# Reading an Antibody Interface on Contactin-5

## The target and its site

The target is a fibronectin type-III domain of mouse Contactin-5, a cell-adhesion protein of the nervous system. The sequence shown may be only one domain of the full protein.

Target sequence: PPGVVIVEEITESTATLSWSPATDNHSPISSYNLQARSPFSLGWQTVKTVPEVITGDMESAMAVDLNPWVEYEFRVVATNPIGTGDPSIPSRMIRTNEA

The binder is an antibody Fv, a VH paired with a VL.

Starting design: VH: QVQLPESGPRLVKPSETLSLTCSVSGESIDSDNGWWTWIRQHPGKGLEWIGNIYGSGSTNYSPSLKTRLTISIDTSKNQFYLRLNSATAADTAVYYCARIERYYDSDGSLVYTIGVWGQGTTVTVSS VL: DIVMTQSPLSLPVTPGEPASISCRSSQSLVDSDGKSFVDWYLQKPGQSPQLLIYLVSNRASGVPDRFSGSGSGTYFTLKISRVEAEDVGVYYCMQAFQMPPTFGQGTKVEIK

Backbone model:
């Protein structure tokens, strides 16, 4: 799985995140899927990111369209041609800024 | 204390829109703890989550209902609403509105549950 | 979607005796930090559901200590150590691990 997700910056609607690359298990990582958990979603749900597609060589992305003043936890899941790996350890809980 | 009575027509014809109102009392619907949800219970079956709305108007919908579903809020009336287009017999159910509540577990992590439920209102979709 | 399967679907009980209800998920519900997001609800006759247990094993406020929850991974259990008449109703497990949240089919507990 990828390393723990680190929250670098937050605004009222975005969070900039980074992680250590997942082990590729004899197949290069194709992509990452960024997910969040919040009171809004109850469970883990894919969030919209910039860039929209997170390629396997990337170690950072920005979650967008977040709600202001809401608690979020983030995780990433790596996918290669064989399949989808176990999710990262979630980030610490953060709260977006007020709008 | 928070109360969440549901109201709306009990009989809906197929292909028409199912519309329900949840009237919130005891709390402002747009508070920063205002996380509102709709859940339905099918006859002789279990419960199904429909969708959530935050007091600011942001929504999150069940994928199975998303294309027919609108949840909205009117803060001046302290109400939120369910609209489900193109109703079929499969939409016959008891509909609940509810408030999502926050709990802290023993390590201080936040956990979200469906804590306060309305009384439920039965909607039948039939000719 | 994650399927939650309850057993038994009907559970006649004698007051004073223990009862046990299981819930199995179609995939693991354990987060990377070891938490499982499984809740239990009780719907008493003629009432709305009410939260009983959250995060597998934590009792909601006001829930008597005769109710306990346990489990991990794909298998979860709700136990009532001594059933009382007021415990009749339908018990539902629910996962809140992945969207959408999904419920088990329910277990009807009734006095025999």
């Amino acid at each position: 799985p990828p390393g723990v997700v680190i929250v670098e910056e937050i605004t009222e609607s975005t969070a900039t995140l980074s992680w250590s690359p997942a082990t590729d298990n004899h197949s290069p990582i194709s992509s990452y899927n960024l997910q969040a958990r919040s009171p809004f979603s109850l469970g883990w749900q894919t969030v919209k990111t910039v860039p929209e597609v997170i390629t396997g060589d990337m170690e950072s992305a920005m979650a967008v369209d977040l709600n202001p003043w809401v608690e979020y936890e983030f995780r990433v899941v790596a996918t290669n041609p064989i399949g989808t790996g176990d999710p990262s350890i979630p980030s610490r809980m953060i709260r977006t800024n007020e709008a | 204390q928070v109360q969440l009575p549901e109201s709306g027509p009990r009989l809906v014809k197929p292909s028409e829109t199912l519309s329900l109102t949840c009237s919130v009392s005891g709390e402002s619907i747009d508070s920063d703890n205002g996380w509102w949800t709709w859940i339905r219970q099918h006859p002789g079956k279990g419960l199904e989550w429909i969708g959530n709305i935050y007091g600011s108007g942001s929504t999150n919908y069940s994928p199975s209902l998303k294309t027919r579903l609108t949840i909205s809020i009117d803060t001046s009336k302290n109400q939120f609403y369910l609209r489900l287009n193109s109703a079929t017999a499969a939409d016959t159910a008891v509909y609940y509105c509810a408030r999502i509540e926050r709990y802290y577990d023993s390590d201080g992590s936040l956990v979200y549950t469906i804590g306060v439920w309305g009384q439920g209102t039965t909607v039948t979709v039939s000719s | 979607d994650i399927v939650m399967t309850q057993s038994p679907l009907s559970l006649p009980v004698t007051p004073g005796e223990p009862a046990s209800i299981s819930c199995r998920s179609s995939q693991s519900l354990v987060d990377s930090d070891g938490k499982s997001f499984v809740d239990w609800y009780l719907q008493k006759p003629g009432q709305s559901p009410q939260l009983l247990i959250y995060l597998v094993s934590n009792r909601a406020s006001g829930v008597p200590d005769r109710f306990s929850g346990s489990g991990s991974g794909t298998y979860f259990t709700l136990k009532i150590s001594r059933v009382e008449a007021e415990d009749v109703g339908v018990y539902y497990c629910m996962q809140a691990f992945q969207m959408p949240p999904t419920f088990g089919q329910g277990t009807k507990v009734e006095i025999k």

Residues are numbered sequentially along each chain, not by an antibody scheme. The site centers on a target loop from Ser38 to Gln45, which exposes Phe40, Leu42 and Trp44. Beside it lie the target's Trp69, Val70 and Glu71, the basic residues Arg37 and Arg75, and a loop containing Ile89. In the starting model, VH covers much of the first loop and the Trp69 to Glu71 strand, while VL reaches Trp44, Arg75 and Ile89.

Every structure and every verdict on binding here is computed, not measured, so whether any of these designs really binds is unknown. Each mutant is compared with the best design so far.

## Trial 1: VH Trp35Met with VH Tyr112Lys

What happens when Trp35 in CDR-H1 becomes methionine and Tyr112 in CDR-H3 becomes lysine?

Prediction: the double mutant is computed to be strongly unfavorable, so the starting design stays in place. Before the change, VH Trp35 packs against the target's Pro39, Phe40 and Val70, and VH Tyr112 against Ser38 and Pro39. Neither new side chain settles into a reliable position. A likely reason is that charged lysine is a poor substitute for an aromatic ring against Pro39.

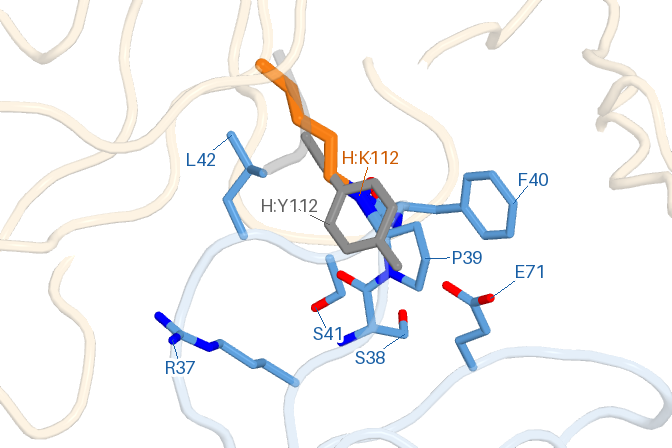
Close-up of VH Tyr112Lys near the target's Ser38, Pro39 and Glu71, with the old side chain gray, the new one orange and target residues blue. The close-ups each come from a single predicted structure, whose polar contacts are dashed; a bond that most other predictions lack is treated as absent in the text.

## Trial 2: VL Ala96Gly with VL Phe97Gly

Can two neighboring CDR-L3 residues both be reduced to glycine?

Prediction: this mutant is expected to be a weaker binder, and the best design so far is unchanged. VL Phe97 starts out packed on the target's Trp44, with a hydrogen bond between the two backbones; VL Ala96 only grazes Leu42 and Gly43. The model places neither glycine with confidence. Glycine has no side chain to cover Trp44, which probably accounts for some of the loss.

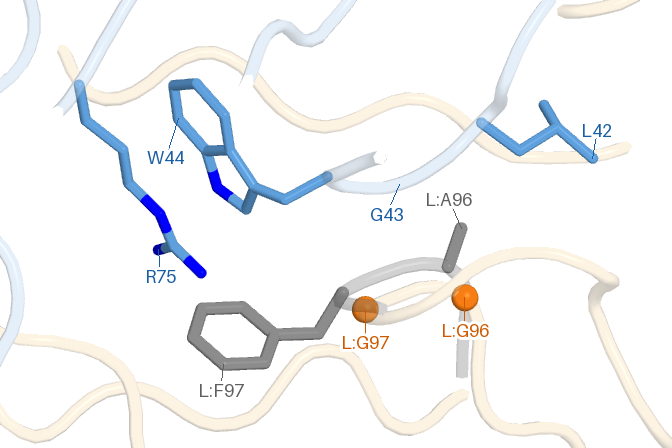
Close-up of VL Phe97Gly and Ala96Gly near the target's Leu42, Gly43 and Trp44.

## Trial 3: VH Trp35Met with VL Asn58Lys

How does Trp35Met fare when it is paired with a lysine at position 58 of CDR-L2?

Prediction: the pair is disfavored by the calculation, and the starting design still leads. VL Asn58 has no steady target contact to lose, whereas VH Trp35 packs on the target's Pro39, Phe40 and Val70. That makes Trp35Met the likelier source of the loss, though the pair does not isolate it. Neither replacement has a dependable modelled position, so the contacts cannot say more.

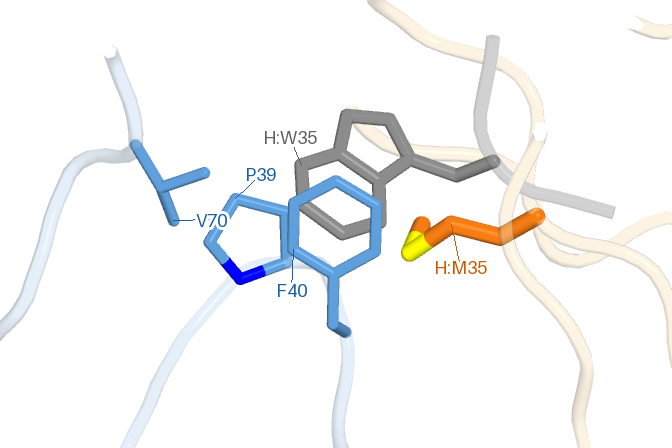
Close-up of VH Trp35Met near the target's Pro39, Phe40 and Val70.

## Trial 4: VH Asn60Asp with VL Phe37Asp

What if an aspartate replaces both Asn60 in CDR-H2 and Phe37 in CDR-L1?

Prediction: the double mutant is inferior by the score and is not carried forward. The side chain of VH Asn60 hydrogen-bonds to the backbone of the target's Phe40 and to Gln45, and also packs on Phe40. VL Phe37 lies against the target's Arg37. Both aspartates are placed without confidence. Opposite charge might seem to suit Arg37, so the lost aromatic surface may matter more, but the two changes cannot be separated.

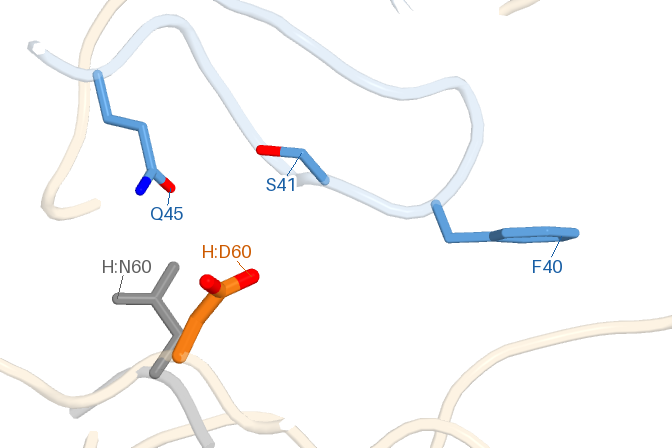
Close-up of VH Asn60Asp near the target's Phe40, Ser41 and Gln45.

## Trial 5: VH Tyr112Asp with VL Asp31Lys

What follows from putting an acid at VH 112 in CDR-H3 and reversing the charge at VL 31 in CDR-L1?

Prediction: these mutations together are predicted to impair binding by a wide margin, leaving the best design so far as it was. VL Asp31 forms a salt bridge with the target's Arg75, and VH Tyr112 packs on Ser38 and Pro39. The new contacts are uncertain at both sites. Lysine would bring a positive charge toward Arg75, so repulsion is a reasonable inference.

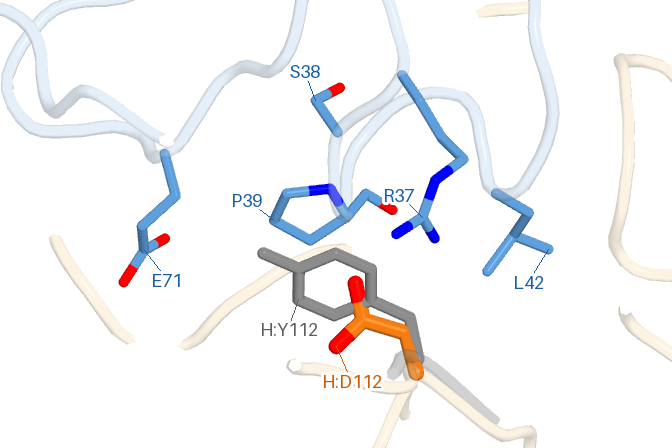
Close-up of VH Tyr112Asp, laid onto the earlier design's pose, near the target's Ser38, Pro39 and Glu71.

## Trial 6: VH Thr59Trp with VL Asp31Leu

Does a large aromatic at VH 59 in CDR-H2 combine well with an uncharged leucine at VL 31?

Prediction: the combination is computed to be unfavorable, so the starting design remains the reference. VH Thr59 makes only slight contact with the target's Phe40, while VL Asp31 holds the salt bridge to Arg75. Leucine carries no charge and cannot keep that bridge, a plausible part of the loss. How Trp59 sits is unclear, so its share is unknown.

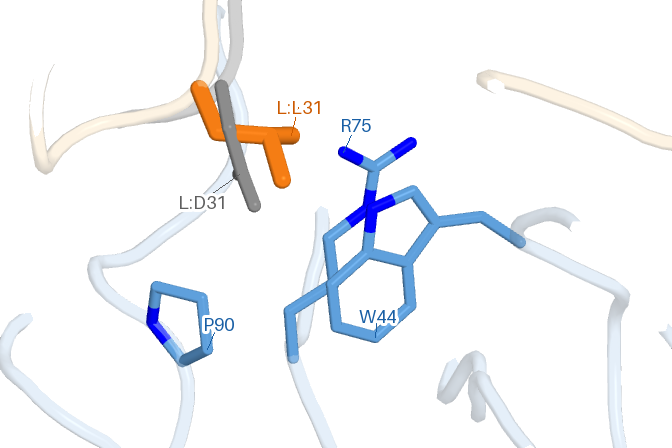
Close-up of VL Asp31Leu, laid onto the earlier design's pose, near the target's Trp44, Arg75 and Pro90.

## Trial 7: VH Tyr54His with VH Arg102Ser

What do a histidine at position 54 in CDR-H2 and a serine at position 102 in CDR-H3 do together?

Prediction: this mutant is expected to be a weaker binder and is set aside. VH Tyr54 packs on the target's Val70. VH Arg102 forms a salt bridge with Glu71, although it also sits near the like-charged Arg95. Neither replacement is modelled in a firm position. Uncharged serine cannot replace the salt bridge, which may explain part of the result.

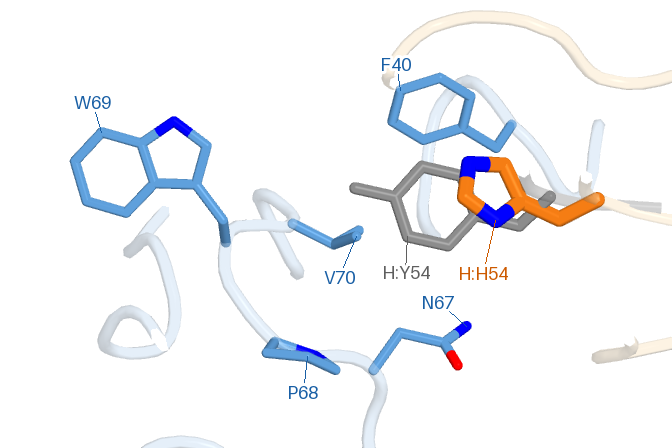
Close-up of VH Tyr54His near the target's Phe40, Pro68 and Val70.

## Trial 8: VH Tyr54Lys with VL Asp31Lys

Can the interface take a lysine at both VH 54 and VL 31?

Prediction: the double mutant is strongly disfavored by the calculation, and the best design so far does not change. The original VH Tyr54 packs on the target's Val70, and VL Asp31 pairs with Arg75. No trustworthy contacts appear for either lysine. Like charges at VL 31 and Arg75 again offer a likely partial reason.

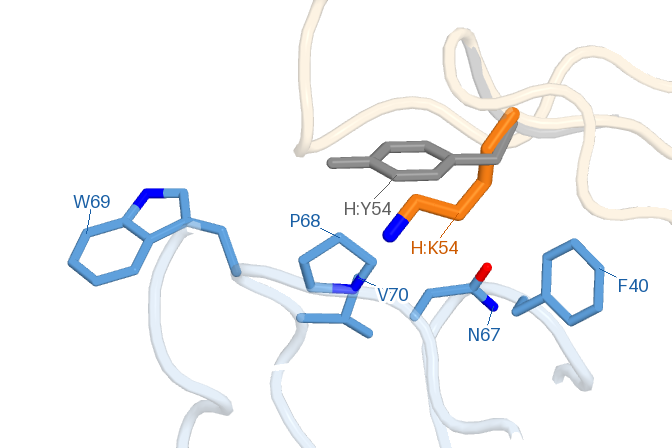
Close-up of VH Tyr54Lys, laid onto the earlier design's pose, near the target's Phe40, Pro68 and Val70.

## Trial 9: VH Tyr112Thr with VL Phe97Gly

What if both CDR3 loops lose an aromatic side chain, one to threonine and one to glycine?

Prediction: the mutant is inferior by the score, so the starting design is kept. VH Tyr112 had packed on the target's Ser38 and Pro39, and VL Phe97 on Trp44. With the new residues poorly placed, the simplest inference is lost aromatic surface, without saying which site costs more.

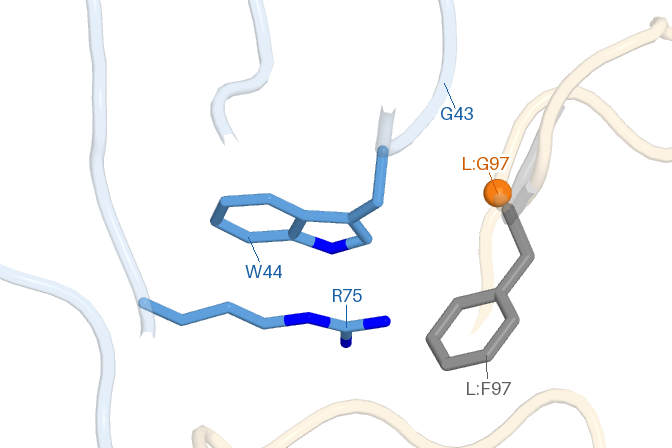
Close-up of VL Phe97Gly, laid onto the earlier design's pose, near the target's Gly43, Trp44 and Arg75.

## Trial 10: VL Ser32Trp with VL Ala96Glu

How does a tryptophan at position 32 in CDR-L1 score alongside a glutamate at position 96 in CDR-L3?

Prediction: the pair is predicted to improve binding by a large margin and becomes the best design so far. VL Ser32 had hydrogen-bonded to the backbone of the target's Pro87 and Ser88 and touched Ile89; Trp32 gives up those bonds and packs on Ile89 and Pro90. VL Glu96 still only grazes Leu42 and Gly43. The broad nonpolar surface of tryptophan probably helps, but Glu96 cannot be excluded. Elsewhere, VH Tyr112 gains a hydrogen bond to Glu71.

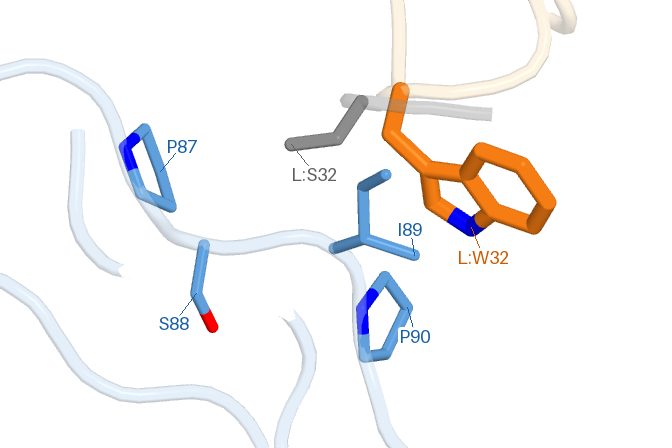
Close-up of VL Ser32Trp near the target's Pro87, Ser88, Ile89 and Pro90.

## Trial 11: VH Leu110Phe with VL Trp32Val

Starting from the design with Trp32 and Glu96, what do phenylalanine at VH 110 in CDR-H3 and valine at VL 32 do?

Prediction: this mutant is computed to be unfavorable, and the Trp32 and Glu96 design stays ahead. VH Phe110 packs on the target's Met93, just as leucine did. VL Val32 touches Pro87 and Ser88 as well as Ile89 and Pro90, so the contacts do not explain the loss. Valine's smaller surface is one possibility.

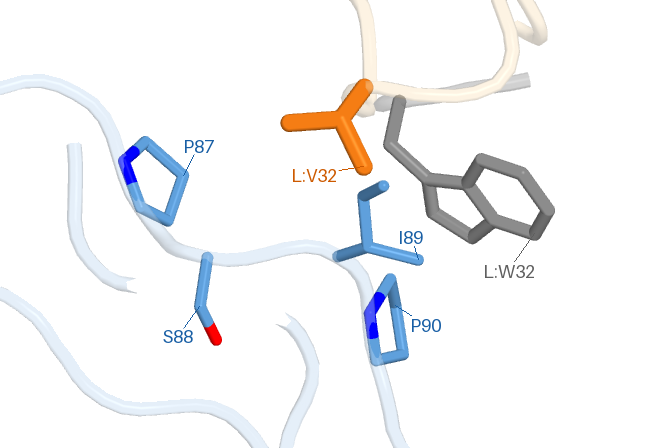
Close-up of VL Trp32Val near the target's Pro87, Ser88, Ile89 and Pro90.

## Trial 12: VL Phe37Tyr with VL Gln98Lys

Does VL accept a hydroxyl at position 37 in CDR-L1 together with a positive charge at position 98 in CDR-L3?

Prediction: the double mutant is expected to be a much weaker binder, so neither mutation is kept. VL Tyr37 still packs on the target's Arg37. VL Lys98 keeps light contact with Leu42, Gly43 and Trp44, but now also comes near Arg75. Repulsion between those two positive charges is the likeliest reason.

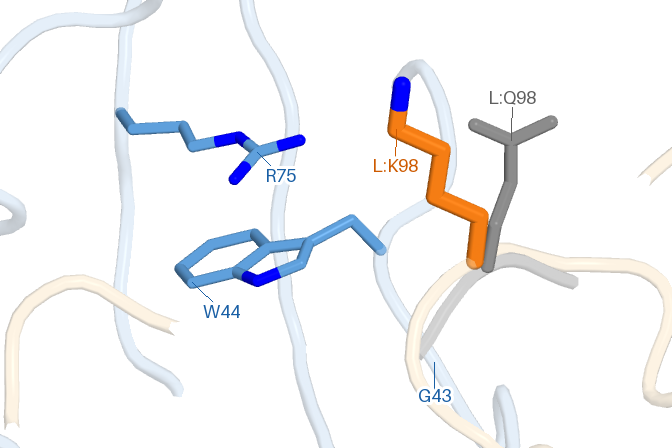
Close-up of VL Gln98Lys near the target's Gly43, Trp44 and Arg75.

## Trial 13: VH Ser58Trp with VL Met99Thr

What is the balance when CDR-H2 gains a tryptophan at 58 and CDR-L3 swaps Met99 for threonine?

Prediction: the calculation finds the mutant about equal to the best design so far, which therefore stands. VH Trp58 packs on the target's Phe40, Asp65, Asn67 and Pro68, but loses serine's hydrogen bond to Asn67. VL Thr99 gains hydrogen bonds to the backbone of Ser41 and Gly43 and keeps its backbone pairing with Trp44. VH Tyr112 loses its bond to Glu71. Gains and losses may simply offset each other.

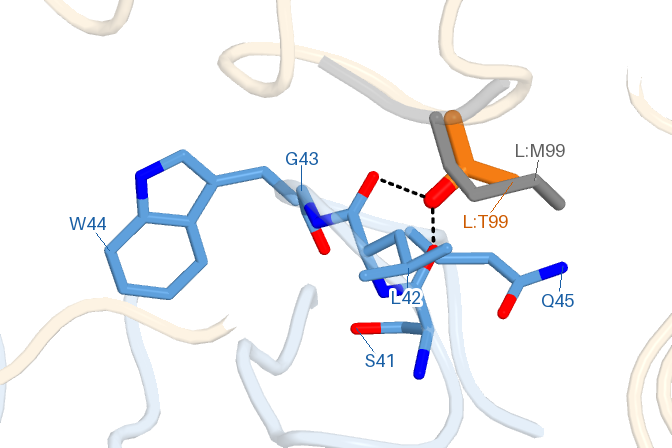
Close-up of VL Met99Thr near the target's Ser41, Gly43, Trp44 and Gln45.

## Trial 14: VH Trp35Ile with VH Tyr112Phe

What if Trp35 becomes isoleucine while Tyr112 loses only its hydroxyl?

Prediction: the double mutant is favored by the calculation, a plain gain, and becomes the best design so far. VH Ile35 packs on the target's Pro39 and Phe40, where tryptophan had been touching Pro39 alone. VH Phe112 gives up the hydrogen bond to Glu71 but packs on Ser38, Pro39, Glu71 and Met93. Better nonpolar packing is a fair inference, with credit shared between the mutations.

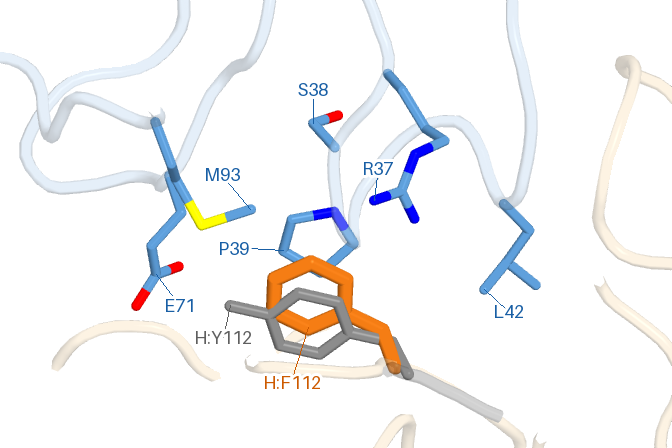
Close-up of VH Tyr112Phe near the target's Ser38, Pro39, Glu71 and Met93.

## Trial 15: VH Asn60Met with VL Pro101Val

With Ile35 and Phe112 now in place, can Asn60 in CDR-H2 become methionine while Pro101 in CDR-L3 becomes valine?

Prediction: together the mutations are predicted to impair binding severely, and the best design so far is retained. VH Met60 still packs on the target's Phe40 and Gln45, but loses both of asparagine's hydrogen bonds. VL Val101 packs on Leu42 as proline did. The lost polar contacts are therefore the likelier cause.

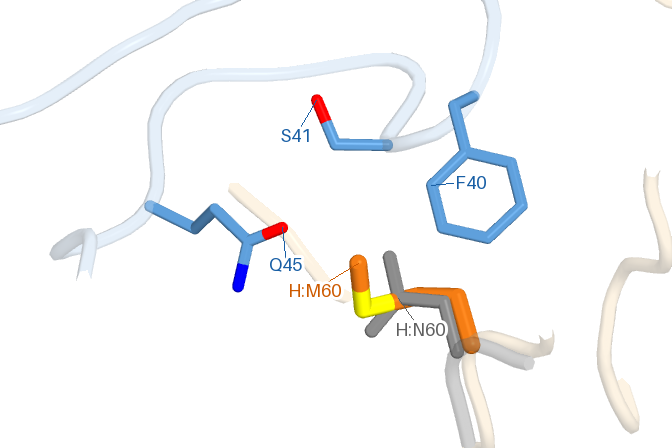
Close-up of VH Asn60Met near the target's Phe40, Ser41 and Gln45.

## Trial 16: VH Asn33Val with VL Gln98Tyr

How do a valine at position 33 in CDR-H1 and a tyrosine at VL 98 perform together?

Prediction: the mutant is far inferior by the score and is not adopted. VH Asn33 packs on the target's Trp69, while VL Gln98 barely meets Leu42, Gly43 and Trp44. Neither new residue is confidently placed, so the contacts leave the size of the loss unexplained.

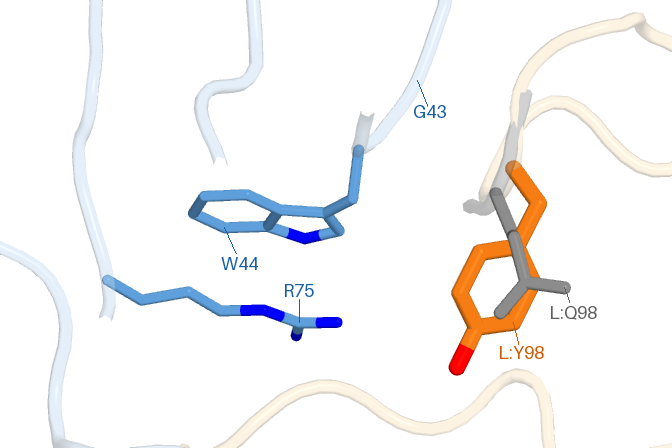
Close-up of VL Gln98Tyr near the target's Gly43, Trp44 and Arg75.

## The final design

The overall best design carries VH Trp35Ile and Tyr112Phe with VL Ser32Trp and Ala96Glu. It is predicted to be far superior to the start, with moderate confidence in its modelled interface.

Final design: VH: QVQLPESGPRLVKPSETLSLTCSVSGESIDSDNGIWTWIRQHPGKGLEWIGNIYGSGSTNYSPSLKTRLTISIDTSKNQFYLRLNSATAADTAVYYCARIERYYDSDGSLVFTIGVWGQGTTVTVSS VL: DIVMTQSPLSLPVTPGEPASISCRSSQSLVDWDGKSFVDWYLQKPGQSPQLLIYLVSNRASGVPDRFSGSGSGTYFTLKISRVEAEDVGVYYCMQEFQMPPTFGQGTKVEIK

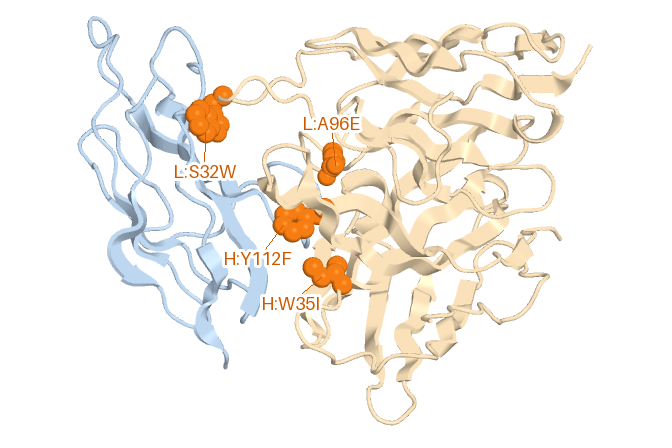
The whole final complex, with the target pale blue, the binder pale orange and the side chains that differ from the start shown as orange spheres.

## What this target wants from a binder

The predictions favor nonpolar side chains around the target's Pro39. At VH 112, phenylalanine sits in the best design, while lysine, aspartate and threonine all appear in losing pairs. At VH 35, isoleucine belongs to a winning pair and methionine to two losing ones, so shape may matter as well as greasiness.

At VH 60, asparagine looks worth keeping for its hydrogen bonds to Phe40's backbone and Gln45; aspartate and methionine both accompany losses. VH Tyr54 and Arg102 also look useful, facing Val70 and Glu71, though their replacements were never tested alone.

On VL, tryptophan at 32 suits the Ile89 and Pro90 surface, and phenylalanine at 97 suits Trp44. An acid at VL 31 is favored opposite Arg75. Extra positive charge near that arginine is best avoided, as the lysine mutants at VL 31 and 98 suggest. Because every trial changes two residues, these remain computed tendencies, and single mutations would be the clearest way to test them.